# A helical minibinder against a Sphingobacterium PfpI-family protease

A tyrosine sits among isoleucines and a phenylalanine near the N-terminus of the target, an intracellular PfpI-family protease from Sphingobacterium. A 64-residue, three-helix minibinder is modeled against this largely greasy stretch and the loops and strands beside it. All structures and binding outcomes here come from computational prediction rather than measurement.

Target sequence: MSLFTKYIYTHIIMNKIAILAADGFKEIELKSPKIYLQNKGFQVDIVSPKDIEFVRSWNHFDWGPSYPIDVHLAEADPAVYEALILPGGTLSPDALRVLPKALDFIKHFIEQKKLIAAICHGAWPLVELDYVKGKRMTSVSNIRSDLKNAGAIWEDEAVIQDGNLISSRTPDDLEFFNSAVTAYLEEVTL

Starting binder sequence: PSVDEQMAATFREMRKRNLRLRRDEGWSEDQLYAQLSRELDQVQKRFGKSQDELEAFVFRLRNQ

Predicted starting complex, target first:
């Protein structure tokens, strides 16, 4: 296999999706979209700032199982991904929003107008990037005021799409979240 | 349509075909690479582009 064929495959042919998570992500909000998109033929990578091979989930009021990291954030090239998924859980988005490398990774998707899909607290890092101003979106109610103060037009809906931004509230909305993300990706043109 | 628009449409169709072959027909990585290699030969001939020119074009599409 030539380097040329691999470059084209990796950068425009392969349908790659990034899920960005730190320790304490809400397990089902990563796992559900990952499995759903994989079943649709997309390659889904867990991208994480952790310096070990695993990132640990959160369930209810305690730590959940660990998930293998596919790409460490320090080595991640956002250009190979056509979309970004930001799961919630309180701890993970809170950690990500103060990490310059995480913000730079997200910023690529903003600047290149690629799909960003956030659920629950997952939208928290977007506040740091001045991205949500004027956007119609939703989230878990806990961060509604944060989003509104940053200029978002927040609405209480299961899923909202505003151009290349898709947002949802809680795990009960995952069916709608996953469907909207998939529909967007199947209609995306170069 | 411009040459750039025709090339972008061609890559878009190649991308859709790759997804269908992977998802619906269960093609292996080796089968998908072989198919892509053949398709890229056709793209180079059709549009008179070198490998470097196609890589530059893909870079531009990804970074618009």
């Amino acid at each position: 296999m030539s380097l040329f064929t691999k470059y084209i495959y990796t950068h425009i042919i392969m349908n790659k999706i990034a899920i960005l998570a730190a320790d304490g992500f809400k397990e089902i909000e990563l796992k559900s979209p990952k499995i759903y998109l994989q079943n649709k033929g997309f390659q889904v990578d867990i991208v994480s700032p952790k310096d070990i091979e695993f990132v640990r989930s959160w369930n209810h009021f305690d730590w959940g199982p660990s998930y293998p990291i596919d790409v460490h954030l320090a080595e991640a090239d956002p250009a190979v991904y056509e979309a970004l998924i930001l799961p919630g859980g309180t701890l993970s988005p809170d950690a990500l929003r103060v990490l310059p490398k995480a913000l730079d990774f997200i910023k690529h998707f903003i600047e290149q107008k690629k799909l960003i899909a956030a659920i629950c607290h997952g939208a928290w890092p977007l506040v740091e990037l001045d991205y949500v101003k004027g956007k119609r979106m939703t989230s878990v109610s806990n961060i509604r005021s944060d989003l509104k103060n940053a200029g978002a037009i927040w609405e209480d809906e299961a899923v909202i799409q505003d151009g290349n931004l898709i947002s949802s509230r809680t795990p009960d909305d995952l069916e709608f979240f996953n469907s909207a993300v998939t529909a967007y990706l199947e209609e995306v043109t170069l | 349509p411009s040459v750039d628009e025709q090339m972008a449409a061609t890559f878009r169709e190649m991308r859709k075909r790759n997804l269908r072959l992977r998802r619906d027909e269960g093609w292996s990585e080796d089968q998908l690479y072989a198919q892509l290699s053949r398709e890229l030969d056709q793209v180079q001939k059709r549009f008179g582009k070198s490998q470097d020119e196609l890589e530059a074009f893909v870079f531009r599409l990804r970074n618009q």

Binder helices 1 and 2 meet around that tyrosine, target Y9, while helix 3 runs along target F4, Y7, I8 and I12. Each round applies substitutions to the best binder design so far.

## The N-terminal helix and its charged rim

Round 1 combines R12→L, R23→D and L54→R. Binder R12 rests on target T189 and L190, R23 touches K40 and forms a salt bridge with E186, and L54 lies against F4. According to the prediction, the variant binds far worse than the starting design, which is kept. No reliable pose emerges. An aspartate facing E186 and an arginine against an aromatic patch are both plausible liabilities.

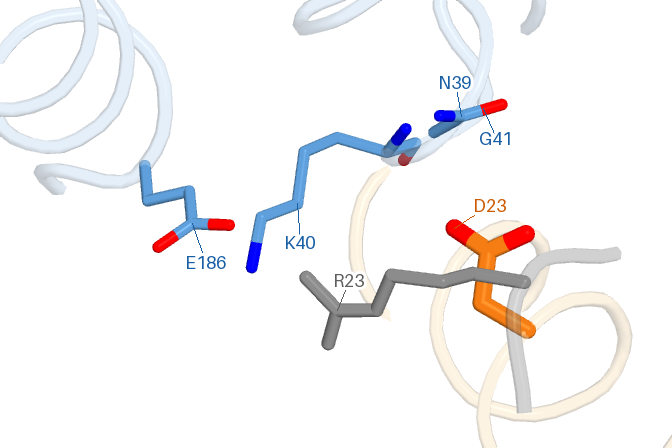
R23→D near target K40 and E186, with the old side chain gray, the new one orange and target residues blue. In every panel, a dashed line is a polar contact in that particular model; the text counts only contacts that most of the models share.

Round 2 makes L36→W and V58→D. Binder L36 contacts target T5, Y9 and I13, and V58 nestles among Y7, I8, H11 and I12. With both substitutions in place, predicted binding is much looser, and neither is kept. The complex cannot be modeled with confidence. Burying a carboxylate among nonpolar groups is probably costly, and tryptophan may be too bulky.

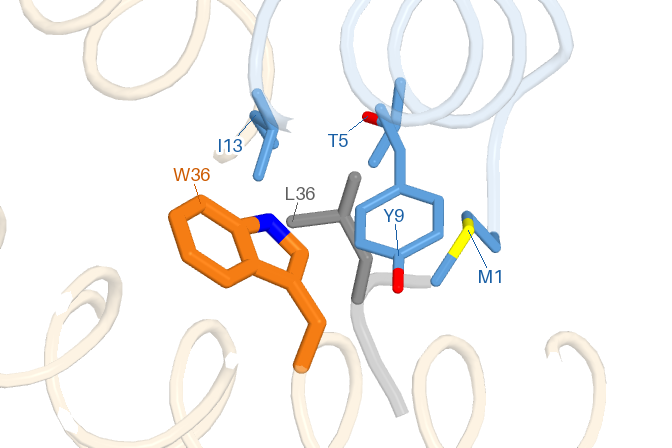
L36→W with target T5, Y9 and I13.

Round 3 replaces three arginines through R12→K, R15→D and R62→Y. Binder R12 touches target T189 and L190; R15 contacts I13, hydrogen-bonds to N15 and pairs with E82; R62 bonds to the H11 backbone. Predicted affinity falls steeply, and the set is discarded. The binder's placement is uncertain, but turning a salt bridge with E82 into repulsion is one possible cause.

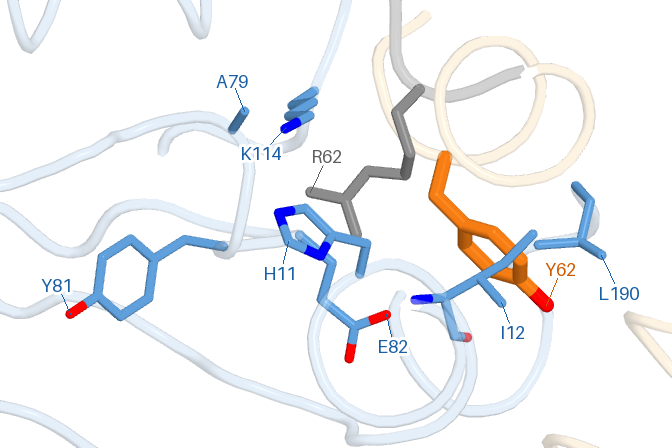
R62→Y, laid onto the earlier design's pose, near target H11, E82 and K114.

Round 4 introduces A8→L, R15→K and L36→F. Binder A8 only grazes target L190, R15 pairs with E82, and L36 covers T5, Y9 and I13. The variant is likely to bind about as well as the starting design, which remains the reference. Binder L8 now rests on target L190, K15 preserves the salt bridge, and F36 adds I8, while E29 loses its bond to Y9. Retaining charge and nonpolar character may explain the tolerance.

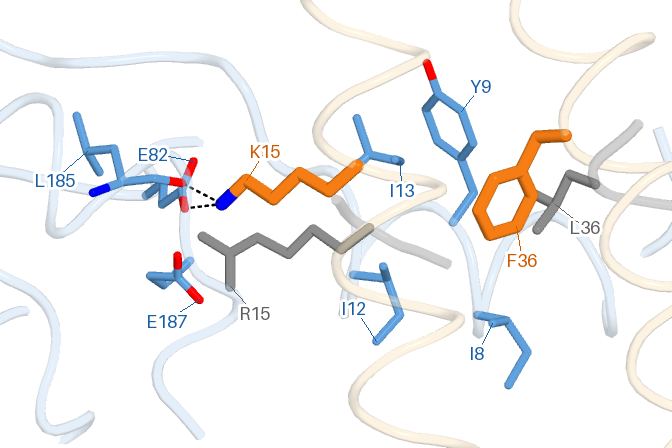
R15→K and L36→F with target I8, Y9, I13 and E82.

## The K40–F42 turn and the surface around Y9

Round 5 makes L19→Q, L36→H and S37→I. Binder L19 lies on target G41, L36 on T5, Y9 and I13, and S37 just brushes T5. Relative to the starting design, these substitutions strengthen the predicted association, and all three are carried forward. Binder Q19 hydrogen-bonds to the target K40 backbone and reaches F42. H36 bonds to the T5 backbone while packing against I8 and Y9, and I37 remains marginal. The two backbone bonds may outweigh the loss of binder R23's salt bridge, though no substitution is tested alone.

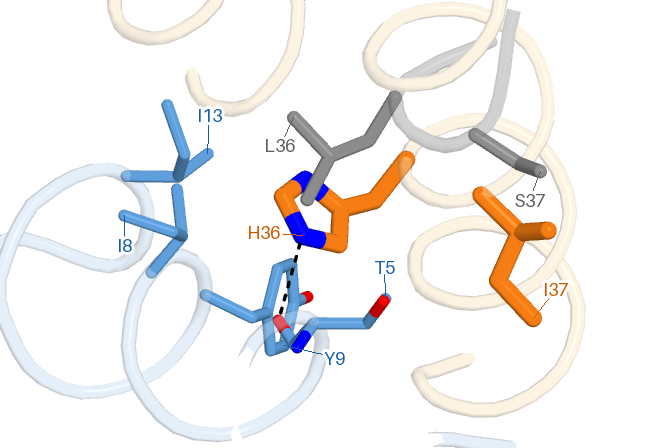
L36→H and S37→I with target T5, I8, Y9 and I13.

Round 6 introduces Q19→L, Y33→L and H36→L. Binder Q19 and H36 bond to the backbones of target K40 and T5, and Y33 lies against K6 and Y9. The modeled complex suggests much looser binding than for the best design so far, which stands. The leucines at 19 and 36 still pack but lose both bonds, and L33 touches only target M1. Nonpolar contact apparently cannot replace the polar bonds and the ring together.

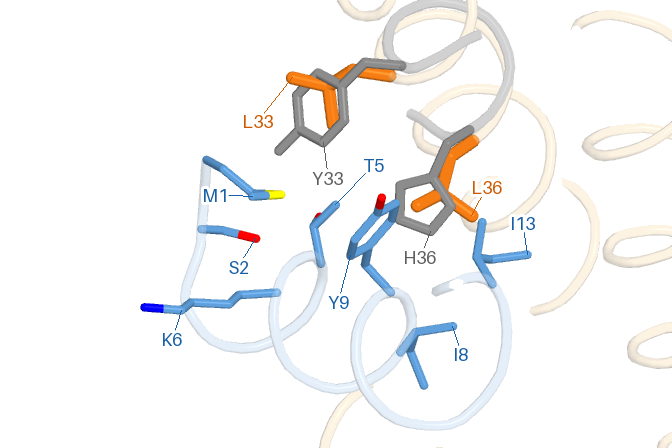
H36→L and Y33→L with target M1, T5, K6 and Y9.

Round 7 combines Q19→L, Y33→T and L61→I. Binder Q19 bonds to the target K40 backbone, Y33 covers K6 and Y9, and L61 touches L190. According to the prediction, this variant binds far worse and is set aside. Binder I61 keeps its contact, but L19 lacks the backbone bond and T33 reaches only target M1. As in round 6, binder N18 also loses its bond to target Y9. Since H36 is intact here, suspicion falls on positions 19 and 33.

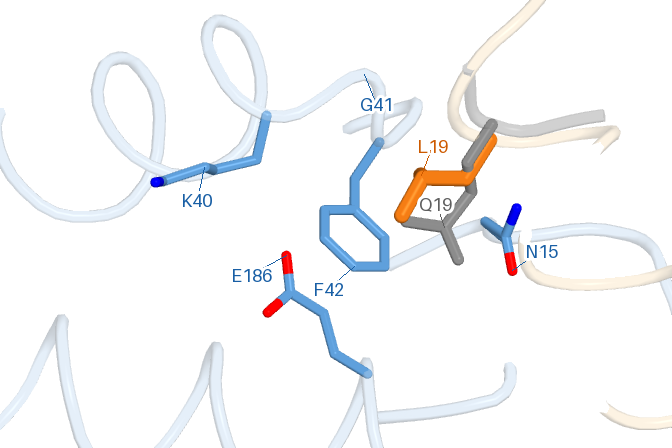
Q19→L with target N15, K40, G41 and F42.

## F4, the isoleucines and the C-terminus

Round 8 makes M14→F and L54→I. Binder M14 packs against target I13, and L54 against F4. With this pair, the binder is predicted to bind more loosely, so neither is retained. Binder I54 still meets target F4, but F14 hardly reaches I13, and N18 shifts its hydrogen bond from Y9 to N15. A rigid ring may fit here less well than flexible methionine.

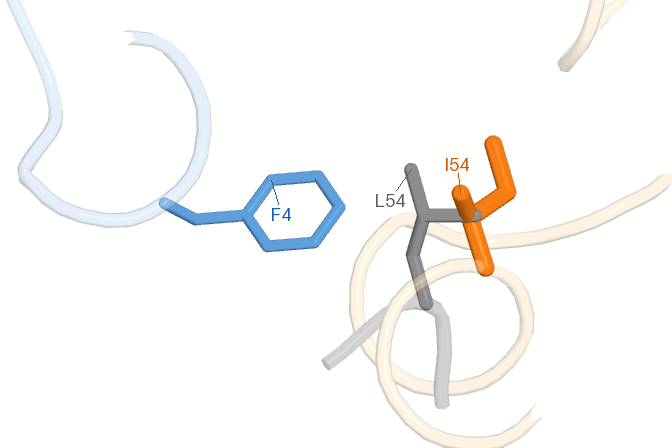
L54→I beside target F4.

Round 9 introduces F11→Y, R12→L and E29→P. Binder F11 contacts target I12 and L190, R12 contacts T189 and L190, and E29 hydrogen-bonds to Y9. Predicted affinity drops sharply, and the design stays unchanged. No dependable pose is found. Proline cannot make the glutamate's bond and may distort helix 2, while tyrosine brings a hydroxyl into greasy surroundings.

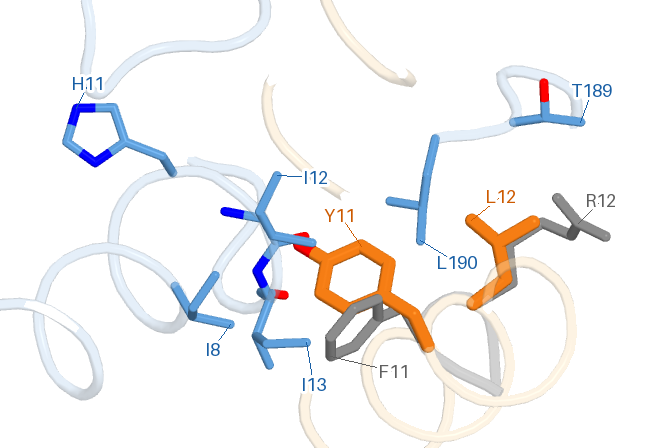
F11→Y and R12→L, laid onto the earlier design's pose, near target I12, T189 and L190.

Round 10 combines E29→H, L54→A and E55→R. Binder E29 bonds to target Y9, while L54 and E55 both touch F4. The variant is likely to bind far less avidly than the best design so far and is dropped. Its position on the target is unresolved. Alanine would probably leave F4 poorly covered, though either charge change could also contribute.

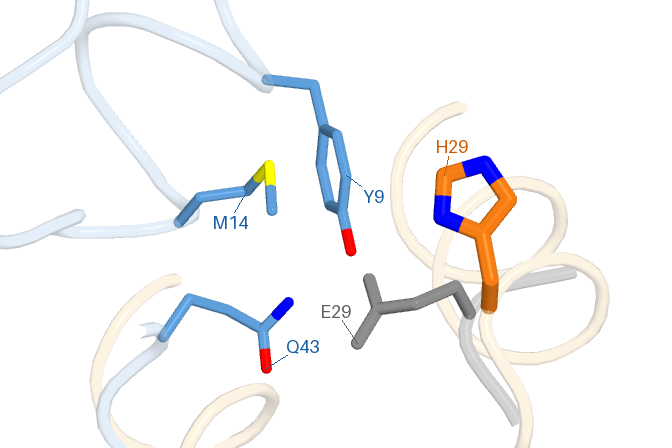
E29→H, laid onto the earlier design's pose, near target Y9, M14 and Q43.

Round 11 makes F11→W, R12→F and N18→I. Binder F11 and R12 lie against target L190, touching I12 and T189 respectively, and N18 bonds to Y9 while resting on I13. Relative to the best design so far, the set greatly weakens the predicted association and is rejected. The model gives no trustworthy arrangement. Two enlarged rings may crowd the site, and isoleucine cannot hydrogen-bond to Y9.

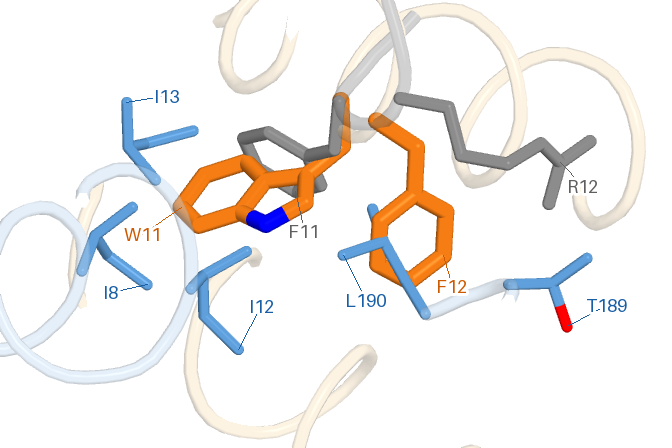
F11→W and R12→F, laid onto the earlier design's pose, near target I12, T189 and L190.

## Hydrogen-bonding partners and the helix 3 face

Round 12 pairs R15→L with E29→Q. Binder R15 bonds to the target I12 backbone and contacts I13 and N15, and E29 bonds to Y9. The modeling suggests far looser binding, and the pair is not kept. There is no credible pose to inspect. Given that lysine is tolerated in round 4, position 15 may need a long, positive side chain, although the lost charge at 29 could also matter.

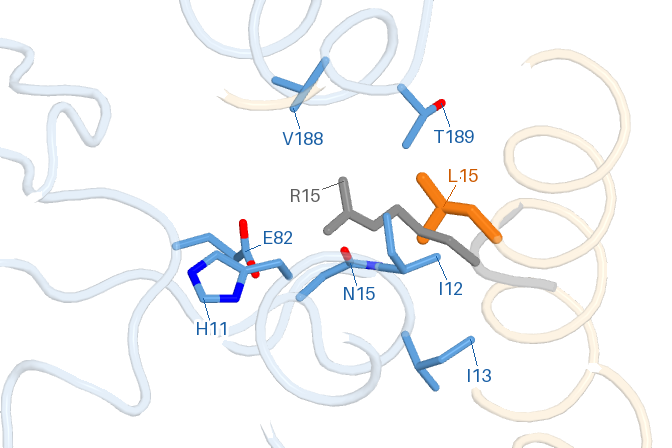
R15→L with target I12, I13, N15 and E82.

Round 13 makes Q19→H and L54→I. Binder Q19 bonds to the target K40 backbone and lies on G41 and F42, and L54 contacts F4. According to the prediction, the variant binds better than the best design so far and replaces it. Binder H19 keeps those contacts, adds a hydrogen bond to target N15 and touches L190, while I54 reaches I8 as well as F4. Histidine's two ring nitrogens may suit bridging the site. I54 also appears in the weaker round 8 variant, which hints that H19 here and F14 there make the difference, without proving it.

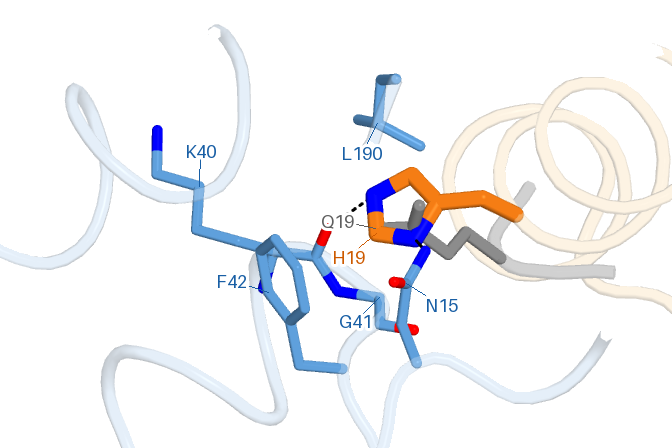
Q19→H with target N15, K40, F42 and L190.

Round 14 introduces R22→Q, H36→L and E55→K. Binder R22 hydrogen-bonds to target Y9 and Q43, H36 bonds to the T5 backbone, and E55 lies on F4 and Y7. With these substitutions, predicted binding is much looser, so round 13's design is retained. Binder Q22 merely skims target G41, L36 packs without bonding, and K55 touches only Y7. N18 loses its bond to target Y9 too, so a thinned polar network is a likely explanation.

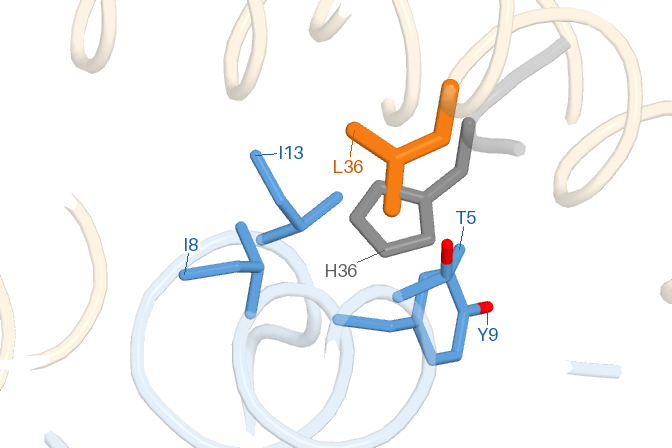
H36→L with target T5, I8, Y9 and I13.

Round 15 combines R23→E, Q51→L and E55→I. Binder R23 touches target K40 and G41 and again pairs with E186, Q51 contacts F4, and E55 contacts F4 and Y7. Predicted affinity falls markedly, and the variant is discarded. Binder L51 and I55 keep their packing, with I55 adding target I8, but E23 makes no lasting contact and H19 loses both hydrogen bonds. Repulsion from target E186 may displace this end of helix 1, as it might in round 1.

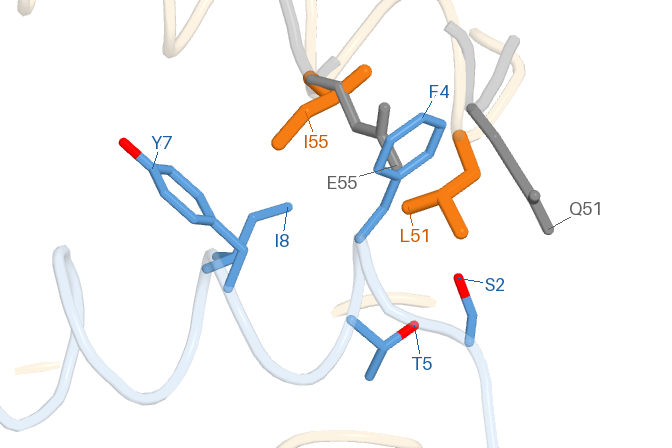
E55→I and Q51→L near target F4, Y7 and I8, with the old binder laid onto the new pose.

## The assembled interface

The best design overall comes from round 13 and differs from the start by L19→H, L36→H, S37→I and L54→I. It is predicted to bind far better than the start, with a confidently modeled interface.

Final binder sequence: PSVDEQMAATFREMRKRNHRLRRDEGWSEDQLYAQHIRELDQVQKRFGKSQDEIEAFVFRLRNQ

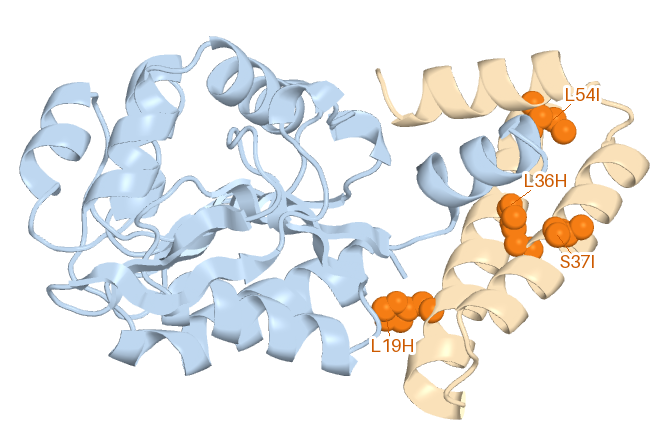
The whole final complex, with the target pale blue, the binder pale orange and side chains that differ from the start as orange spheres.

The predictions favor a nonpolar core held in place by specific hydrogen bonds, although grouped substitutions leave individual contributions uncertain. Binder F11, M14, L40, I54 and V58 supply nonpolar cover for target F4, Y7, I8, I12 and I13. Target Y9 is best surrounded by polar partners at binder 18, 22 and 29 and an aromatic ring at 33. Histidines at binder 19 and 36 pack while bonding to the backbones of target K40 and T5. Positive side chains at binder 15, 23 and 62 suit target E82 and E186.

The predictions disfavor sets that put acids at binder 15 or 23, charges at 54 or 58, smaller side chains at 33, or larger rings at 11 and 14. They also argue against trading hydrogen-bonding residues for purely nonpolar ones, even on this greasy target.